# Mutating a minibinder against a bacterial response regulator

A proline, set in a loop between a lysine and an isoleucine, is the landmark of this site, with acidic residues and a tyrosine-bearing helix nearby. The target is a response regulator from the FCB group of bacteria, possibly just one domain of it. All structures and binding outcomes here come from computational prediction, not measurement.

Target sequence: MLFCRGWKKFSRKRCNKNMGNKIMIIDDEQDVLDYLTTVLQANGYEAMKCKTADQGMEMARKNRPDLICLDIMMPKETGISFYAKLKKTAEFKNVPVVIISGAIQRGEFDFRSYVDDDTIEEPEYYVEKPIVVDEFLNLVASLLSGQKTARDR

Starting binder, 85 residues: GRLALVRRYFERILANAPYLAEGPLRERFEREAYEVFRRLVEEEERRERAGEPPLEARAVREAFEAVWRKYRRMGVRLLRRRAAA

Folding the sequences together gives this model.
Amino acid sequence: MLFCRGWKKFSRKRCNKNMGNKIMIIDDEQDVLDYLTTVLQANGYEAMKCKTADQGMEMARKNRPDLICLDIMMPKETGISFYAKLKKTAEFKNVPVVIISGAIQRGEFDFRSYVDDDTIEEPEYYVEKPIVVDEFLNLVASLLSGQKTARDR
Amino acid sequence: GRLALVRRYFERILANAPYLAEGPLRERFEREAYEVFRRLVEEEERRERAGEPPLEARAVREAFEAVWRKYRRMGVRLLRRRAAA
Repeated sequence: MLFCRGWKKFSRKRCNKNMGNKIMIIDDEQDVLDYLTTVLQANGYEAMKCKTADQGMEMARKNRPDLICLDIMMPKETGISFYAKLKKTAEFKNVPVVIISGAIQRGEFDFRSYVDDDTIEEPEYYVEKPIVVDEFLNLVASLLSGQKTARDR
Repeated sequence: GRLALVRRYFERILANAPYLAEGPLRERFEREAYEVFRRLVEEEERRERAGEPPLEARAVREAFEAVWRKYRRMGVRLLRRRAAA
């Protein structure tokens, strides 16, 4: 954490990358929703759990998430379609999306075979099941720190 | 090698063991994960002797996911306690 200085006096600021960021988890398995949101909440994040893409979109409009974790092992068409919809929506296209998959994504999942529209960016971030909790938390923290502006410097 | 995938997923679920209570629950999880590992190693060795293709990645992955799924449900309280301290 960088020291935030330059106002009244030196003080340790709350300039940390976990400042109550809002993480949405979309997965049709209640067990996965429960344990991932428990892990996230325990690490200082606000967590929103959604069982369907429609619920996810509705909740995102009411309370914009800083990051979305999306399980495409729901019916693949539903998860992939939702990702595409997010990237076509101006309000959400810059929200980072982490794809959660039970398949080995870097060797088994070809995004372009499901979405031929090249104006939609390929997902950049994947987490493979079984999810390793430390890897998941590190990725989330990394993506959220990359979202911060240079305003505090 | 044929065993690399089996070792990879075994190591992946074991990395979650610290999120379970130490003592009997964690030890039981590690034992069950090792039992899956041993059975899959034996099956890969049998397949190799028989000239059969290696286990599919999905089958190996699901075998270990099933163990972790069983224990993560029991460990939800522990995940909260571990991070809330």

The binder's first helix lies along target residues E128 to E135. Its third helix runs from target G102, past the landmark P130, to the helix spanning D31 to A42. Each variant is made from, and compared with, the working design, meaning the best binder so far.

## R to F at position 12

Problem. Binder R12, in the first helix, hydrogen-bonds to the backbone of target E128 and P130, rests against V132 and forms a salt bridge with E135. With phenylalanine here, is the binder predicted to attach better?

Solution. No, far less well, and the model cannot place it with confidence. A bulky ring with no polar groups probably suits this polar spot poorly. R12 stays.

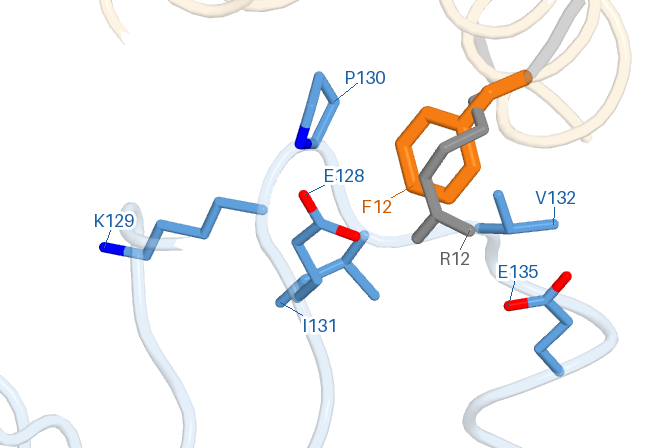
R to F at position 12 near target E128, P130 and E135, with the old side chain gray, the new one orange and target residues blue. In every panel, a dashed line is a polar contact in that particular model; the description keeps to bonds found in a majority of the models.

## N to K at position 16

Problem. Binder N16, one turn along, hydrogen-bonds to the backbone of target I131 and V133. What would you anticipate from lysine?

Solution. A large predicted decline, with no reliable pose. Asparagine's short amide both donates and accepts hydrogen bonds, whereas lysine only donates and probably overshoots this backbone. N16 stays.

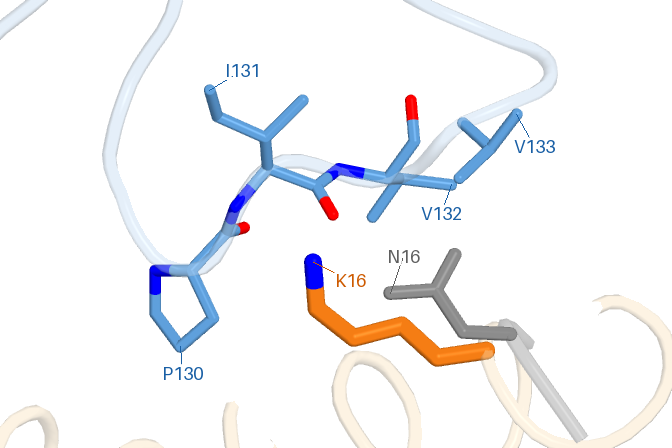
N to K at position 16, beside target I131 and V133.

## Y to N at position 19

Problem. Binder Y19, in the first helix, lies against target V133 and D134 and hydrogen-bonds to D134. True or false: the asparagine variant and the working design are predicted to bind about equally?

Solution. False; the variant is modelled as binding worse. The binder shifts, and N19 only grazes those two residues, suggesting that a ring is needed to cover them. Y19 stays.

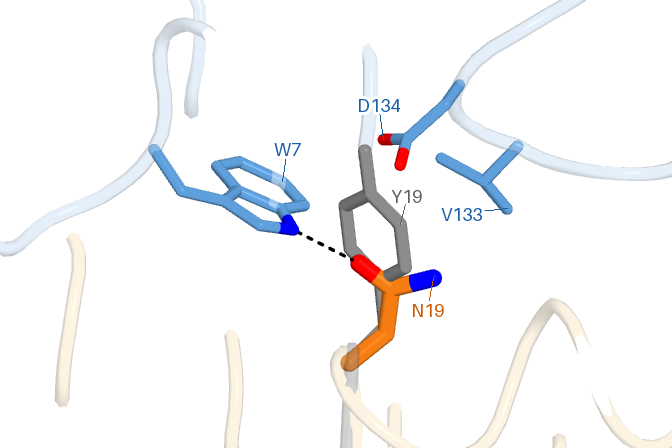
Y to N at position 19, near target V133 and D134.

## A to M at position 83

Problem. Binder A83, near the end of the third helix, touches target A42. Does methionine improve the predicted attachment?

Solution. Yes. M83 reaches target Q41 as well as A42, and the binder shifts. Binder L79 moves from target V39 to T38, while binder R80 leaves T38, pairs with D34 and approaches the like-charged K49. The longer nonpolar side chain probably covers more of the target helix. This variant becomes the working design.

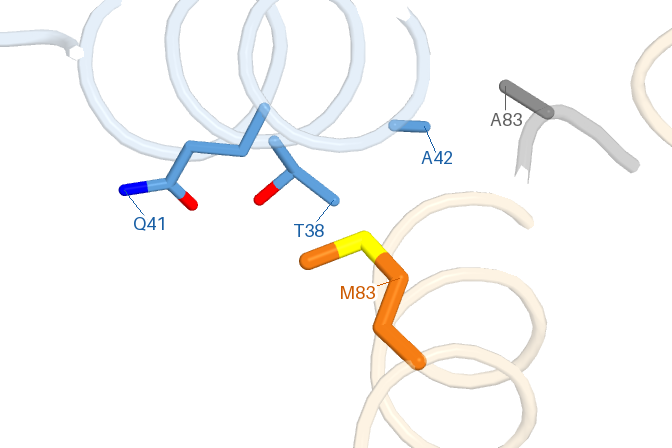
A to M at position 83, beside target Q41 and A42.

## R to L at position 82

Problem. Binder R82, in the third helix, has no lasting contact with the target. What outcome would you expect from leucine?

Solution. A steep decline in predicted binding, with no trustworthy pose. The contacts do not explain it, though losing an exposed charge might affect the binder itself. R82 stays.

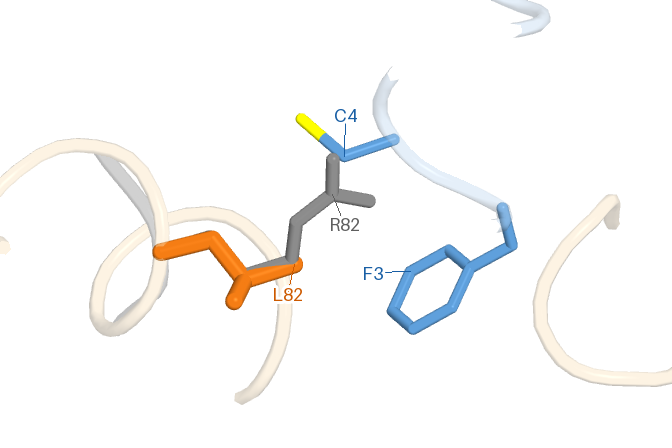
R to L at position 82, with target F3 and C4.

## W to M at position 68

Problem. Binder W68, midway along the third helix, rests on target Y35. True or false: methionine leaves predicted binding about the same?

Solution. False; the variant is predicted to bind better. M68 merely brushes target P130, but binder L20 now meets target Y35, and binder R72 settles against D31 and V32. Binder E65 loses its contact with P130, and binder R73 and R80 lose salt bridges to D31 and D34. The gain may come from neighbors repacking around a slimmer side chain. M68 joins M83 in the working design.

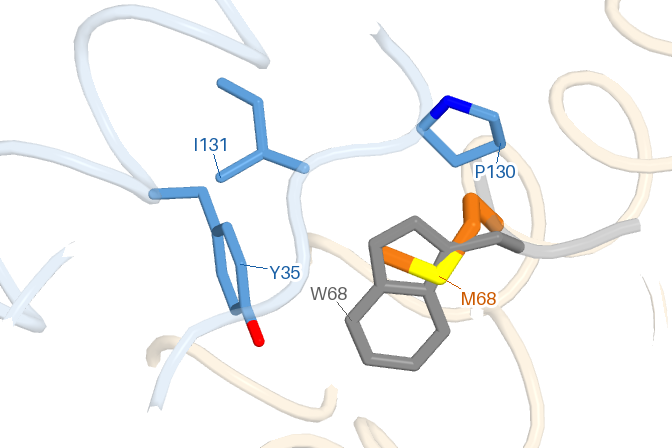
W to M at position 68, near target Y35 and P130.

## E to P at position 22

Problem. Binder E22 sits in the loop after the first helix and makes no consistent target contact. Is the proline variant expected to attach better?

Solution. No, much less well. P22 meets C4 and W7 near the target's N-terminus, and binder Y19, A21 and L79 also engage that segment. Meanwhile, the new packing by binder L20 and R72 disappears. Proline may reshape the loop, trading useful contacts for less useful ones. E22 stays.

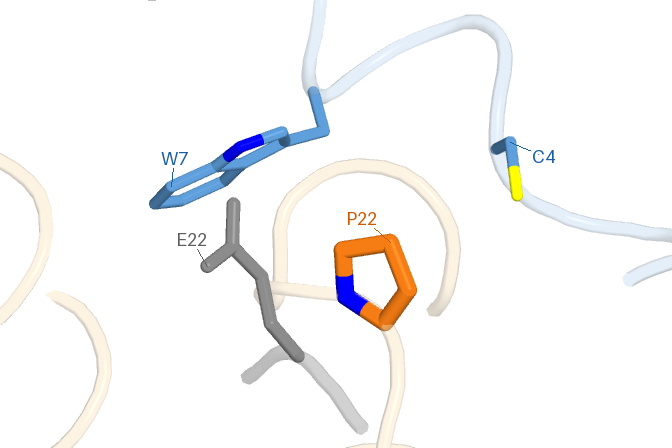
E to P at position 22, beside target C4 and W7.

## R to Y at position 12

Problem. Binder R12 still bonds to the target's E128 and P130 backbone and to E135, while lying against E128 and V132. What would you anticipate from tyrosine?

Solution. A large predicted decline, again without a dependable pose. Adding a hydroxyl does not rescue the phenylalanine ring, which suggests that its size or shape is the obstacle. R12 stays.

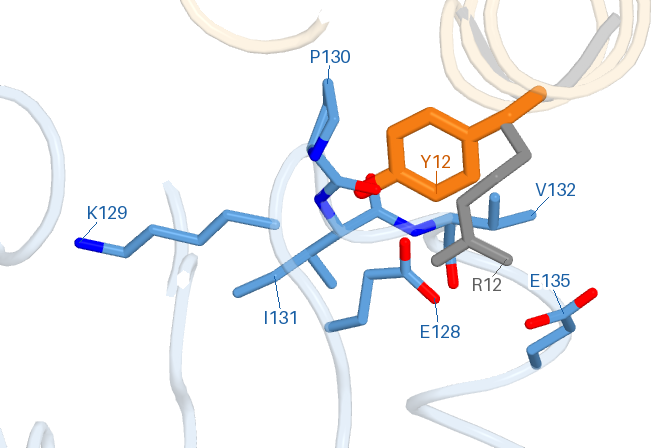
R to Y at position 12, near target E128, P130, V132 and E135.

## R to T at positions 61 and 69

Problem. In the binder's third helix, R61 hydrogen-bonds to the backbone of target G102, and R69 skims target D31. True or false: with both mutated to threonine, predicted binding is about equal?

Solution. True. T61 keeps the backbone bond, T69 still skims D31, and binder E65 gains contact with target K129. Neither arginine seems essential here, but the working design is unchanged.

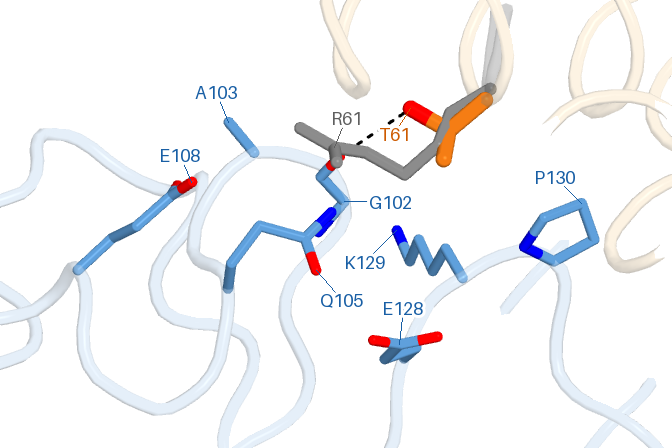
R to T at position 61, near target G102 and K129.

## Y to H at position 19

Problem. Binder Y19 covers target V133 and D134 and hydrogen-bonds to D134. Does histidine improve the modelled attachment?

Solution. No, it is about as before. H19 keeps the V133 contact and the D134 bond, and adds a backbone hydrogen bond with target Y35. Binder R69 also pairs with target E29. A polar ring apparently does what asparagine could not. Y19 stays.

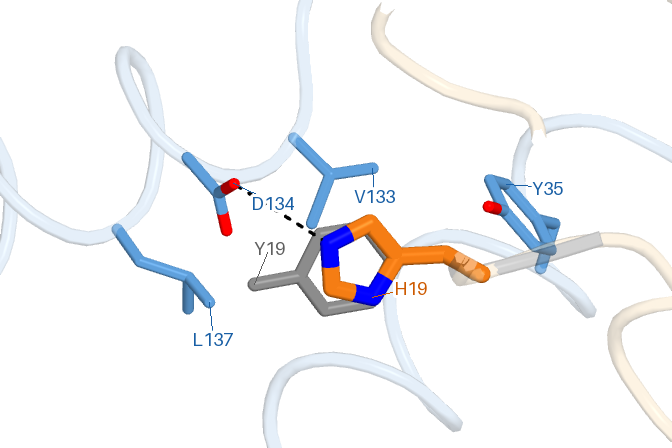
Y to H at position 19, with target Y35, V133 and D134.

## A to V at position 15 and R to E at position 61

Problem. Binder A15, in the first helix, lightly touches target V132, and binder R61 bonds to the backbone of target G102. What would you expect from valine and glutamate, respectively?

Solution. A sharp predicted decline, with no convincing pose. Valine may crowd the interface or weaken the helix, and glutamate may be repelled by target E108 and E128. Either could be responsible, and neither is kept.

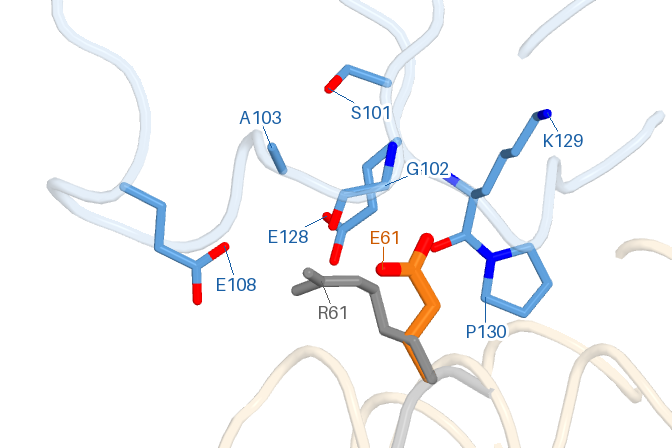
R to E at position 61, near target G102, E108 and E128.

## L to N at position 79

Problem. Binder L79, in the third helix, nestles against target T38 and V39. True or false: the asparagine variant is predicted to bind about equally well?

Solution. False; it is predicted to bind far worse, and its placement is uncertain. A polar amide is probably a poor partner for this largely nonpolar patch. L79 stays.

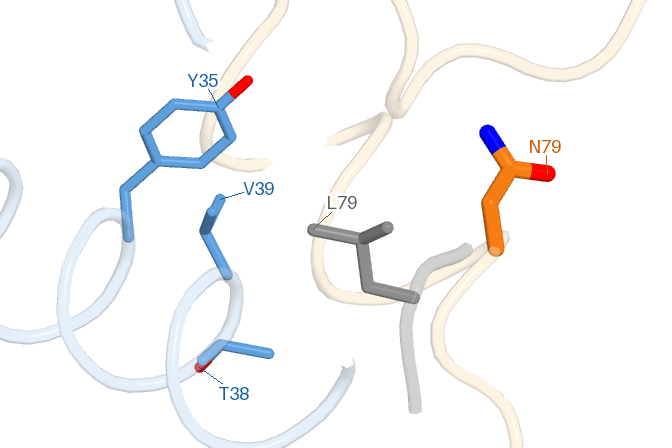
L to N at position 79, beside target T38 and V39.

## R to H at position 12 and R to Y at position 72

Problem. Binder R12 holds the target's E128 to E135 stretch. Binder R72, in the third helix, lies across target D31, V32 and Y35, with a salt bridge to D31. With histidine at 12 and tyrosine at 72, is predicted attachment better?

Solution. No, about the same. H12 retains only the V132 contact, while Y72 covers all three of its partners without the salt bridge. Binder E65, R69 and R73 gain contacts with target P130, E29 and D31, respectively.

So R12's bonds are not indispensable, perhaps because histidine fits where larger rings do not, although a gain at 72 could mask a loss at 12. Neither mutation is kept.

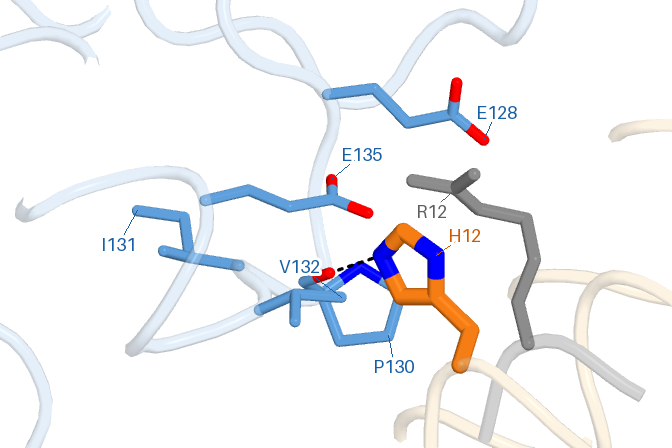
R to H at position 12, near target V132 and E135.

## R to S at position 61 and R to L at position 72

Problem. Binder R61 bonds to the backbone of target G102, while binder R72 spans target D31, V32 and Y35 and pairs with D31. What would you anticipate from serine and leucine, respectively?

Solution. A predicted improvement. S61 bonds to the backbone of target K129 instead, and L72 keeps all three packing partners. Binder E65 now rests on target K129 and P130, and binder M68 on Y35. Leucine plausibly suits V32 and Y35, and serine may allow a closer approach, but their contributions cannot be separated. Both enter the working design.

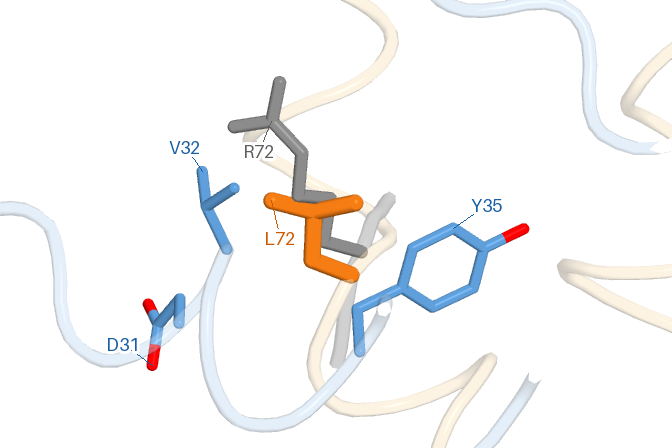
R to L at position 72, against target D31, V32 and Y35.

## L to F at position 20 and R to H at position 69

Problem. Binder L20, at the end of the first helix, touches target Y35. Binder R69 now forms a salt bridge with target E29, close to the like-charged K129. True or false: phenylalanine at 20 and histidine at 69 leave predicted binding about equal?

Solution. False; the variant is modelled as far worse. F20 still touches Y35, and H69 meets target V32 but loses the salt bridge. Crowding at Y35 or the lost charge pair may be to blame, although threonine at 69 was tolerated earlier. Neither mutation is kept.

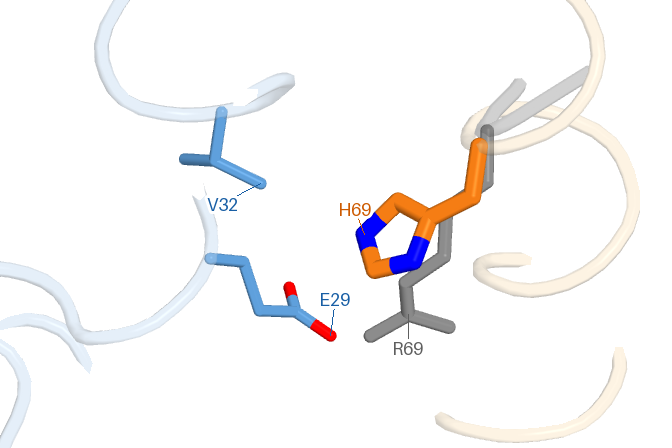
R to H at position 69, near target E29 and V32.

## S to R at position 61 and M to W at position 68

Problem. Binder S61 bonds to the backbone of target K129, and binder M68 rests on target Y35. Does restoring both starting residues improve predicted attachment?

Solution. No, it is about as before. R61 bonds to target G102 again and lies along K129 and P130, while W68 covers V32 and Y35. Methionine's earlier advantage may therefore depend on its neighbors. The result also hints that L72 matters more than S61, without isolating it. The working design stands.

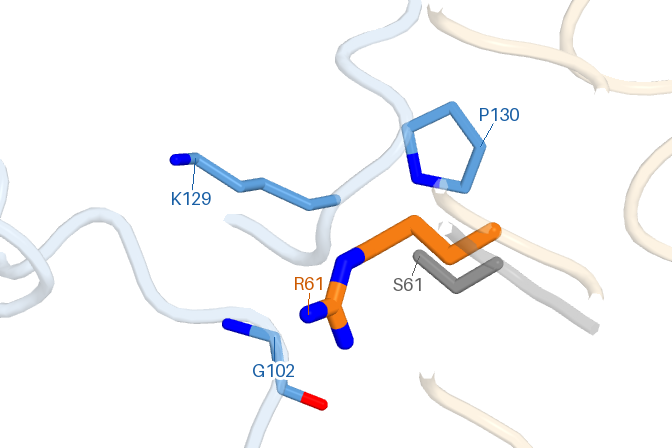
S to R at position 61, near target G102, K129 and P130.

## What this target wants from a binder

The best design carries R to S at position 61, W to M at 68, R to L at 72 and A to M at 83. It is predicted to bind far better than the start, with a confidently modelled interface.

Final binder: GRLALVRRYFERILANAPYLAEGPLRERFEREAYEVFRRLVEEEERRERAGEPPLEARAVSEAFEAVMRKYLRMGVRLLRRRMAA

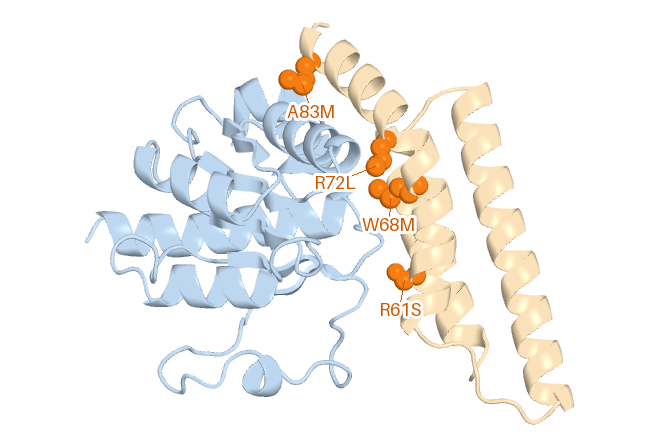
The final complex, with the target pale blue, the binder pale orange and the mutated side chains as orange spheres.

Along the target's E128 to E135 stretch, the predictions favor polar side chains that reach the backbone, namely binder R12 and N16, and a hydrogen-bonding ring, tyrosine or histidine, at 19. Binder R8, Y9 and I13 also contact target E128 or P130, but are untested.

Along the target helix from D31 to A42, they favor nonpolar packing: binder L20, M68 and L72 around Y35, L79 on T38 and V39, and M83 on Q41 and A42. Binder position 61 accepts serine, threonine or arginine in the combinations tried, each bonding to target backbone.

The predictions argue against phenylalanine or tyrosine at binder position 12, lysine at 16, asparagine at 19 or 79, and the pairs V15 with E61 and F20 with H69. They also disfavor proline at 22 and leucine at 82, so a position without steady target contacts is not necessarily free to change.